# Reading an antibody interface with a DUF1493 family protein

The antibody Fv studied here covers two helical stretches of its target, a DUF1493 family protein, along with the loops beside them. This surface mixes charged side chains, exposed backbone and small nonpolar patches.

Target sequence: MNEEINLEKLKKLMTHTFGVGDVSLDTKVNELNTLSEDNEHFIKLFQNEFNVNMESFSYYEYFEEDEFILLSVLKRIFPMIRKKKKPLKVKHLLSVIRNGKWFDP

Starting binder: VH: QVQLVQSGAEVKKPGSSVKVSCKASGGSSRNYQSHWVRQAPGQGLEWMGGITLYSGLTDYNQRFKGRVTITADESTSTAYMELSSLRSEDTAVYYCARDNGKKQSRYLLHYWGQGTLVTVSS VL: DIVMTQTPLSLSVTPGQPASISCRSSQSRKTKNGGYPIHWYLQKPGQSPQLLIYFASKRASGVPDRFSGSGSGTDFTLKISRVEAEDVGVYYCMQYSFFTYTFGQGTKLEIK

Co-folded model of the target and the binder:
């Protein structure tokens, strides 16, 4: 299946899951202003739609977990405990589709 | 501004089906979600399901599983809701609703149609 | 499944007096930027629902500033600083989650 078909399928999946209209190769899926549950759902749909092995995918390297207020305050005061999330770009997801299993960018 | 115009009221017998249409006008975006919400007499609002026009993908309220089918004709900006195996308790006003096609507004129902009364009686 | 619980289910208010309607979600939901997908609708007698407040606190276009929304976590409030006759109807809170829309039971507002 060529890259154009995969990109179109991925755009449709993102539009459905996140309600986003403009999707490009450089779009960062994890910088959309989305609900955390939609992000988890997207990963499951992505795996199923493209039949990708996601066993090596480390979800919390890319997406935030819900935090209670005290932890958020501590991260503001002590920046060294803040963990920066790796970007998750559409073009990387296309490479994962080609590979048939997840790998880090 | 977006306007949603629904098909007219219908009277149906138990066991039959009804198909309600909802035509959108005045908007430029085709990347929106269209939803159906019903309201039985004297009751609250109940979401039935929705469709993402760009993808054709649907999601349904489990309470209607197997009885509701939502479709869309992207070229005419028209969504359809079909409810089968009608019962008297399906007597309700059926609304279509949609987002405005902009970021983050897709998490809410911004525009609403005028409603379509479906009466199920023997 | 998410349950949205409104209180009170009915209230009767003297014109010019304030009104407050509470909405409680069984599960908190929040976007990356901290937005709560909690919205308030008014259904006036004989009309379709209309959006009043979105993302807990933002007023929809054309909505008077006597309407305000607040809240966080699971507890949200719609306030009307001074009730007017045209404010009668049923108020619904709604939460979006997993491509699903869940409405509260509604709160009927009447004028004394």

Every structure and effect described here is computed, not measured. Numbering runs sequentially along each chain. Binder residues are marked heavy or light, and all others belong to the target.

At the start, CDR-H2 lies along the helix from E8 to H16, CDR-H3 and CDR-L1 share the N33–L35 loop, and CDR-L3 reaches E37 and H41. Each mutant is made from the best design so far, called the baseline, and compared with it. Only improvements carry forward.

## 1. Heavy L57T, light R29F and light F98Y

Are these mutations bad news for binding?

Result: Yes, they are predicted to be bad news. In the baseline, heavy L57 rests against H16, light R29 forms a salt bridge with E37, and light F98 contacts E37 and H41. The mutant cannot be placed reliably. Losing the charge pair may hurt, but the three effects cannot be separated.

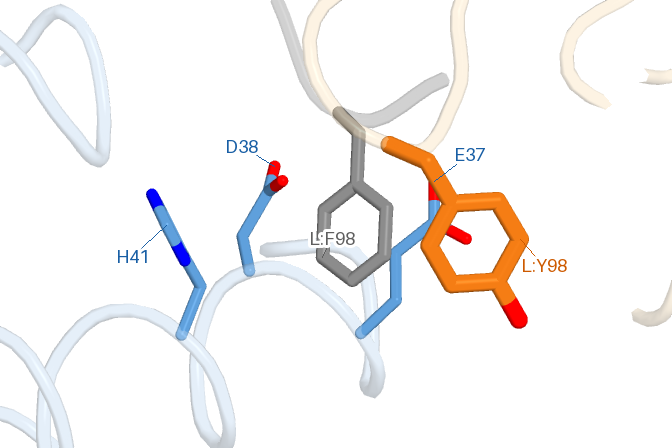
Light F98Y overlaid on the earlier pose near E37 and H41, with the old side chain gray, the new one orange and target residues blue. Each close-up shows one of several predicted models, with close polar atoms joined by dashes; a bond that most other predictions lack is treated as absent in the text.

## 2. Heavy L57H

Does heavy L57H make the binder stickier?

Result: No, it is predicted to be less sticky. Leucine offers H16 a nonpolar surface, and histidine's position is uncertain. Both this mutant and the one carrying threonine here are consistent with a preference for a hydrophobic side chain.

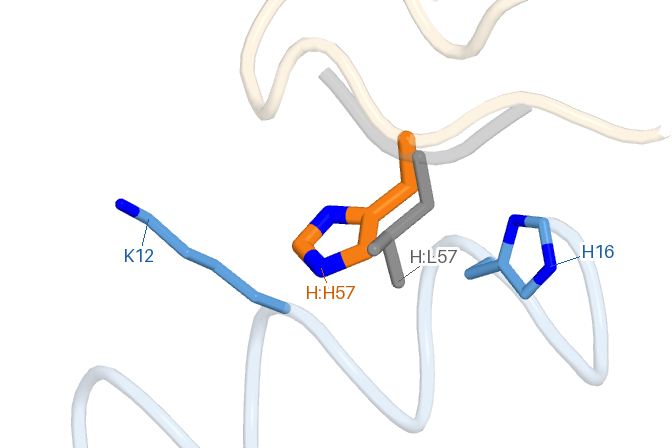
Heavy L57H overlaid on the earlier pose beside K12 and H16.

## 3. Heavy D59Q

Should heavy D59Q bind worse than the baseline?

Result: Yes, it is expected to bind worse. The aspartate only grazes H16, and the mutant has no trustworthy pose, so contacts explain little. A short acidic side chain may suit the nearby histidine better than a longer, neutral one.

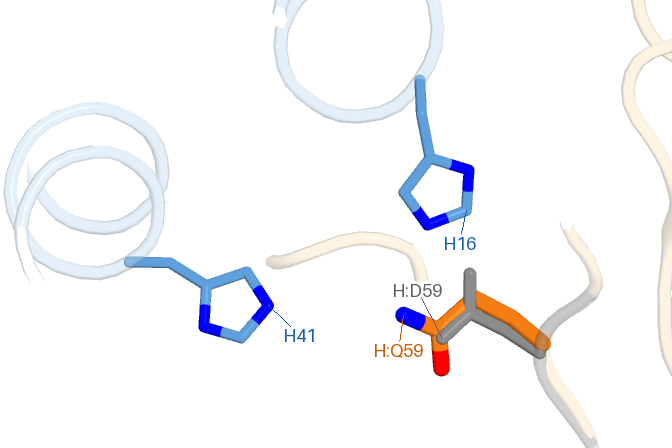
Heavy D59Q overlaid on the earlier pose near H16 and H41.

## 4. Light K32T

Is light K32T worse at binding than the baseline?

Result: Yes, it is computed to be worse. Light K32 hydrogen-bonds to target N33 and T34 through its backbone, which threonine also has. The new arrangement is unresolved, though a side chain that branches close to the backbone might reshape this loop.

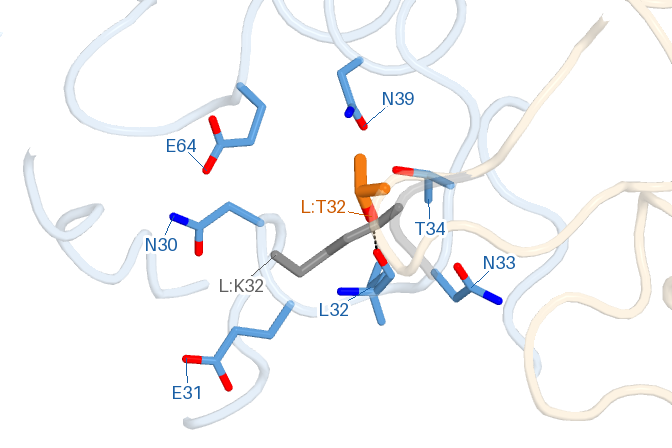
Light K32T near target N33, T34 and E64.

## 5. Light Y96H

Which binds more strongly, light Y96H or the baseline?

Result: The baseline is predicted to be stronger. Tyrosine lies against L35. No dependable pose emerges with histidine, whose smaller, more polar ring may cover that leucine less well.

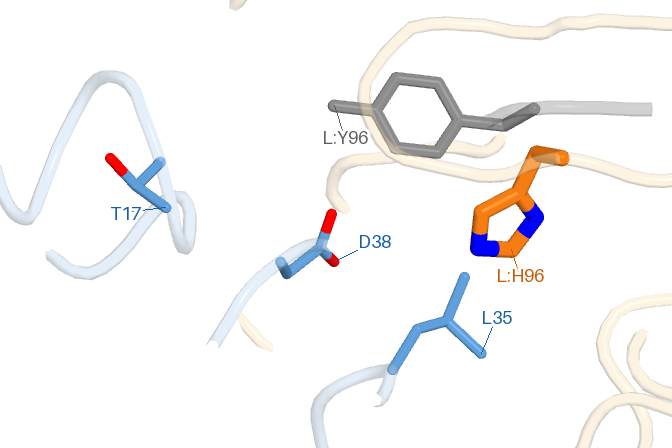
Light Y96H beside T17, L35 and D38.

## 6. Heavy K103Q

Does heavy K103Q compromise recognition of the target?

Result: No, predicted recognition improves. Lysine has no stable partner, whereas glutamine settles against G19 and V20, although heavy Y107 loses contact with T34. A neutral amide seems to suit this loop better than a positive charge. The mutation joins the baseline.

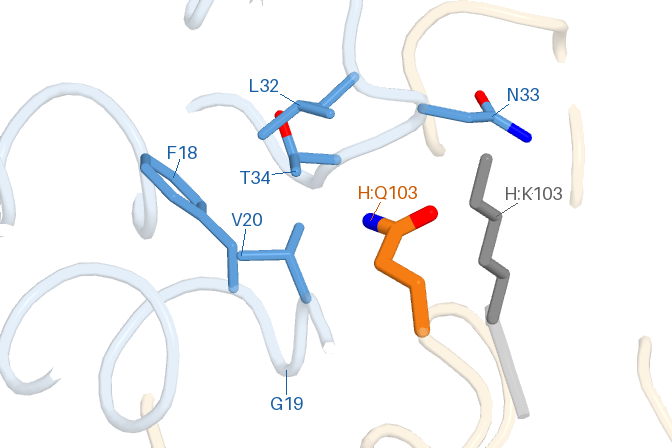
Heavy K103Q near G19, V20 and L32.

## 7. Heavy Q103I

Is heavy Q103I bad news for binding?

Result: Yes, the prediction is unfavorable. Isoleucine contacts L32 in place of G19 and V20, and heavy R106 loses its contact with G19. Neutrality alone is apparently insufficient, and glutamine's reach or polar tip may also matter.

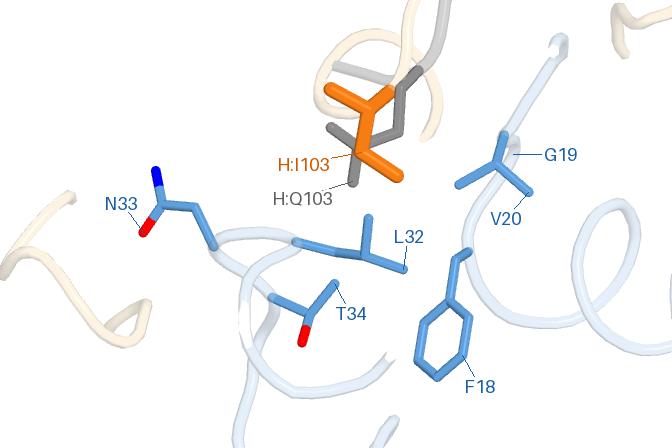
Heavy Q103I near G19, V20 and L32.

## 8. Light T31L

Does light T31L make the binder stickier?

Result: No, it is modelled as about equally sticky. Leucine keeps the packing against target N33, T34 and L35 but lacks threonine's hydrogen bond to target N33. Heavy Q103 and light N33 each gain a bond to that residue, while heavy Y107 loses one to the L35 backbone. These shifts may cancel out. The baseline keeps threonine.

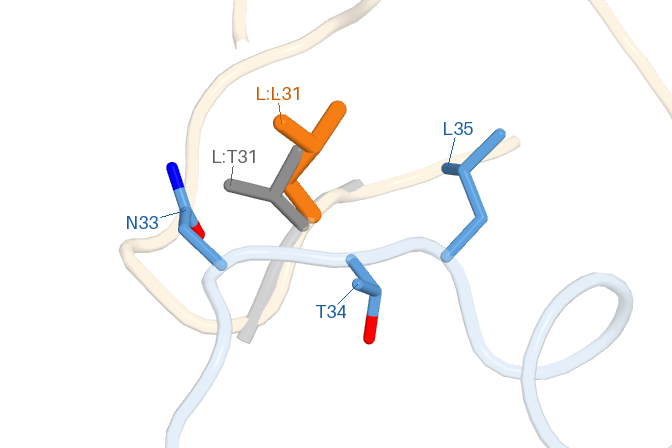
Light T31L beside target N33, T34 and L35.

## 9. Heavy Q103R

Should heavy Q103R bind worse than the baseline?

Result: Yes, it is expected to bind far worse. Glutamine's fit against G19 and V20 gives way to an uncertain pose. Both arginine and lysine trail glutamine, suggesting that long, positive side chains fit poorly here.

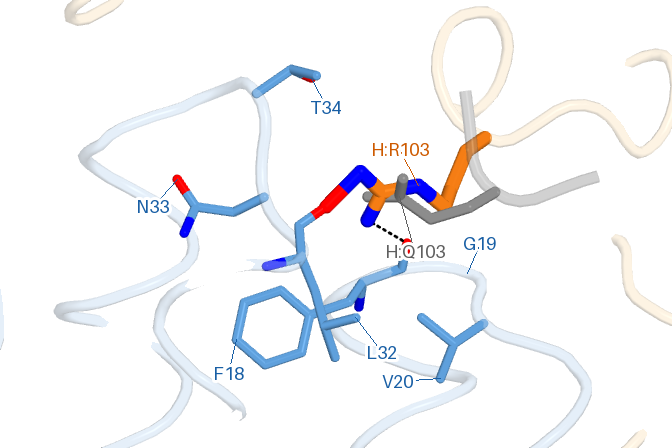
Heavy Q103R near F18, G19 and V20.

## 10. Heavy Y54E, heavy S55E and light T31A

Is this mutant worse at binding than the baseline?

Result: Yes, it is predicted to be far worse. Heavy Y54 had spanned K11, K12 and T15 and hydrogen-bonded to E8, heavy S55 had touched K12, and light T31 had bonded to target N33. The new contacts are unknown. Glutamates could attract the lysines, but lost ring packing, repulsion from E8 or the smaller alanine may outweigh that.

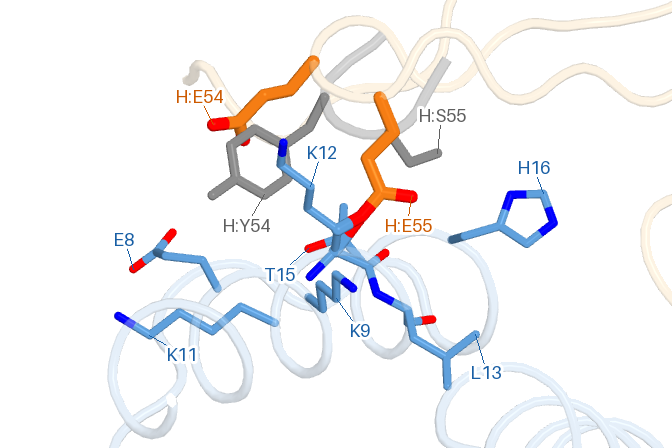
Heavy Y54E and heavy S55E near E8, K11, K12 and T15.

## 11. Heavy S55E, heavy L57R and light K32F

Which binds more strongly, this mutant or the baseline?

Result: The baseline, by a large computed margin. The original residues touch K12, H16 and the N33–T34 segment respectively, and their replacements cannot be located with confidence. Heavy L57 and light K32 have each been sensitive to mutation alone, so blame cannot be pinned on the glutamate.

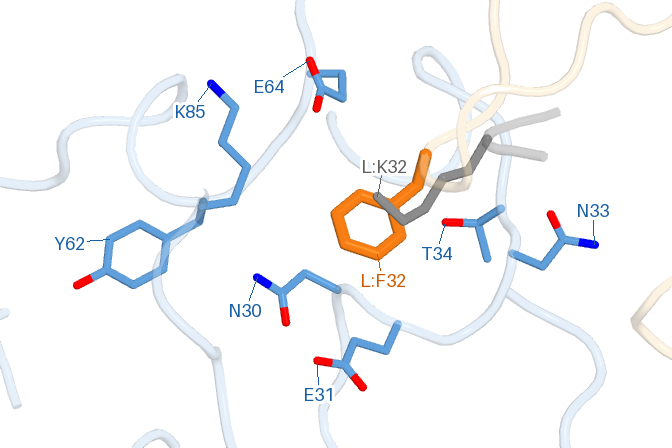
Light K32F near target N33, T34 and E64.

## 12. Light F99R

Does light F99R compromise recognition?

Result: No, predicted recognition improves greatly. Phenylalanine sits against H16, T17 and H41. Arginine keeps the H41 contact, hydrogen-bonds to the side chain and backbone of H16, and forms a salt bridge with D38, while light F98 loses contact with H41. This polar site appears to favor a charged hydrogen-bond donor over a nonpolar ring. The mutation carries forward.

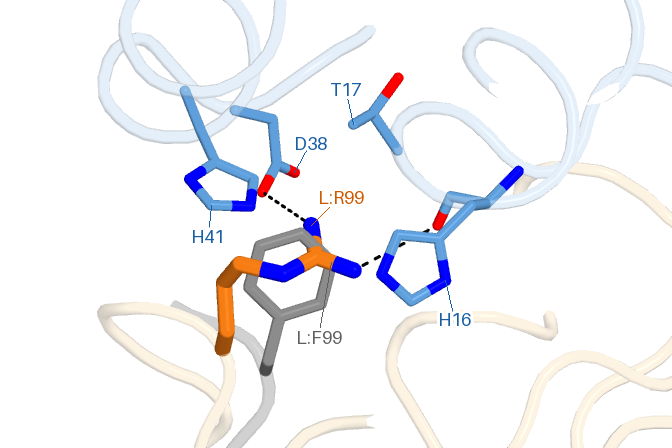
Light F99R among H16, T17, D38 and H41.

## 13. Light N33L

Is light N33L bad news for binding?

Result: Yes, modelled binding weakens. Leucine still touches target N33, but the hydrogen bond from the binder's backbone disappears. Asparagine may help hold CDR-L1 in the shape that bond requires.

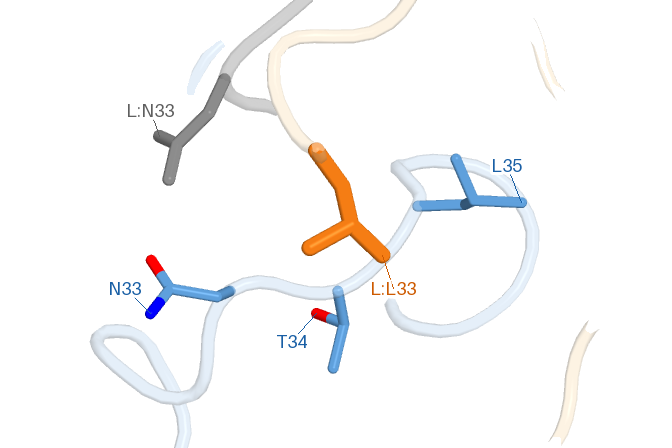
Light N33L near target N33, T34 and L35, with the old binder overlaid on the new pose.

## 14. Light R29K and light F98N

Do these mutations make the binder stickier?

Result: Yes, it is predicted to be stickier. Light K29 preserves the salt bridge to E37 and adds packing there. Light N98 gives up the ring's packing on E37 but retains the backbone hydrogen bond. Heavy Y107 gains contact with D38, while light R99 loses its D38 salt bridge and its bond to the H16 backbone. These mixed changes do not clearly explain the gain. Both mutations enter the baseline.

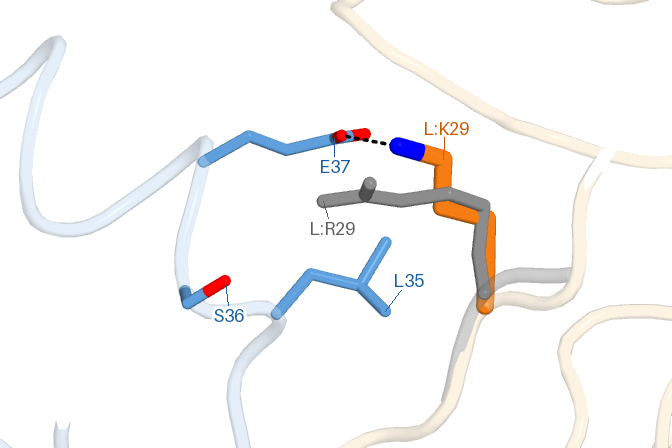
Light R29K beside L35, S36 and E37.

## 15. Heavy N31A, heavy L53P and heavy R106K

Should this mutant bind worse than the baseline?

Result: No, it is expected to bind better. Before and after, heavy position 31 only brushes the target and heavy position 53 makes no lasting contact. Heavy K106 drops arginine's bond to the H16 backbone and extends its packing from F18 and G19 to T17.

Heavy Q103 gains packing on L32 and a bond to its backbone, and heavy Y54 gains packing on E8. Heavy Q104 and heavy Y107 lose packing on target N33 and D38 respectively. The loops may settle more favorably, though no single mutation can be credited. All three are kept.

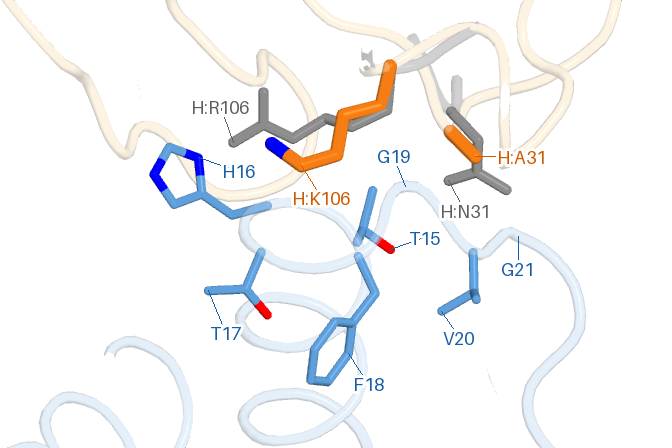
Heavy R106K and heavy N31A along the target stretch from T15 to G21.

## 16. Light T31L, light Y96R and light R99P

Is this mutant worse at binding than the baseline?

Result: Yes, it is computed to be worse. Light L31 adds T34 packing but loses the hydrogen bond to target N33. Light R96 merely skims L35, where tyrosine had covered L35 and D38 and bonded to D38. Light P99 loses arginine's hold on H41. CDR-H3 also trades L32 contacts for ones with T17 and target N33. Since light T31L alone was neutral in an earlier baseline, the CDR-L3 mutations are the likelier cause.

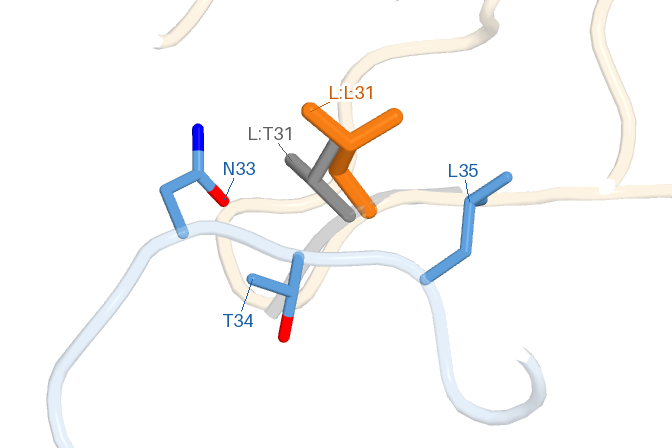
Light T31L beside target N33, T34 and L35.

## 17. Heavy Y107R, light K29N and light R99L

Which binds more strongly, this mutant or the baseline?

Result: The baseline is predicted to be far stronger. Heavy R107 pairs with D38 and bonds to the T17 backbone, but forfeits tyrosine's packing and hydrogen bond at L35. Light N29 touches L35 and E37 without a salt bridge, and light L99 touches H41 without a hydrogen bond. Heavy Y54 and heavy Q103 also lose contacts. The new bonds apparently cannot offset these combined losses.

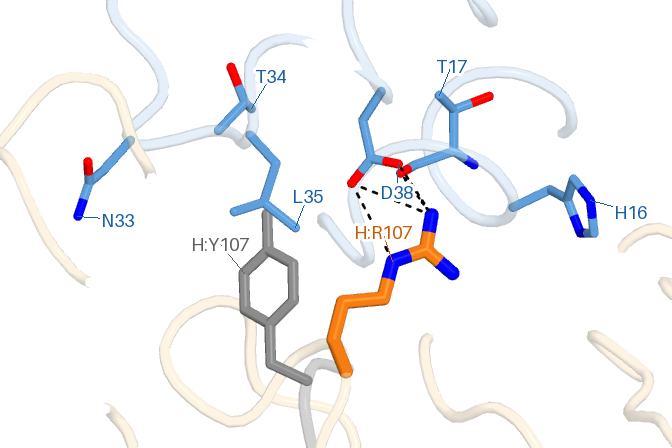
Heavy Y107R near T17, L35 and D38.

## Which design comes out best?

Mutant 15 is the overall best, with a confidently modelled interface and far better predicted binding than the start. It carries heavy N31A, L53P, K103Q and R106K, together with light R29K, F98N and F99R.

Final binder: VH: QVQLVQSGAEVKKPGSSVKVSCKASGGSSRAYQSHWVRQAPGQGLEWMGGITPYSGLTDYNQRFKGRVTITADESTSTAYMELSSLRSEDTAVYYCARDNGKQQSKYLLHYWGQGTLVTVSS VL: DIVMTQTPLSLSVTPGQPASISCRSSQSKKTKNGGYPIHWYLQKPGQSPQLLIYFASKRASGVPDRFSGSGSGTDFTLKISRVEAEDVGVYYCMQYSNRTYTFGQGTKLEIK

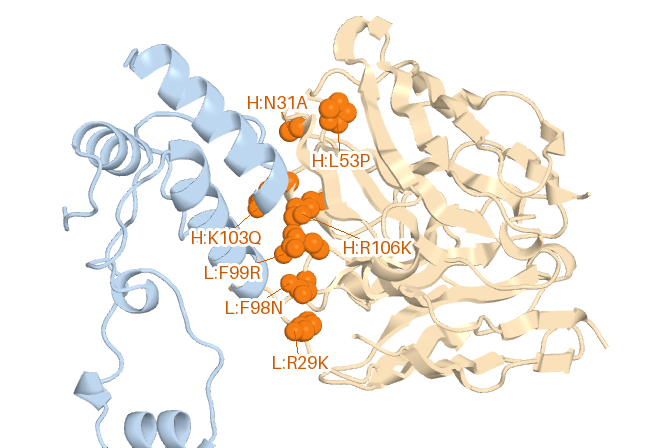
The final complex, with the target pale blue, the binder pale orange and side chains that differ from the start as orange spheres.

## What does this target want from a binder?

The clearest predicted preferences come from single mutations. Heavy 103 favors neutral, polar glutamine, which ends up against G19, V20 and L32, bonding to target backbone. Light 99 favors arginine over phenylalanine, although its D38 salt bridge does not persist and its final partner is H41.

Along the E8–H16 helix, the predictions favor nonpolar heavy L57 and acidic heavy D59, both beside H16. Around L35 and D38 they favor light Y96, which supplies both a ring and a hydrogen bond. Heavy Y54 and heavy Y107 play similar dual roles, and a positive residue at light 29 pairs with E37, but the evidence for these three comes from combined mutations.

At the target's N33–T34 segment, the predictions favor keeping light K32 and light N33. Both bond through their backbones, and the lysine also pairs with E64 in the final design. Light 31 accepts threonine or leucine.

The predictions disfavor a positive charge or isoleucine at heavy 103, polar replacements for heavy L57, and combinations that exchange an interface tyrosine for a charged residue, even with an opposite charge nearby.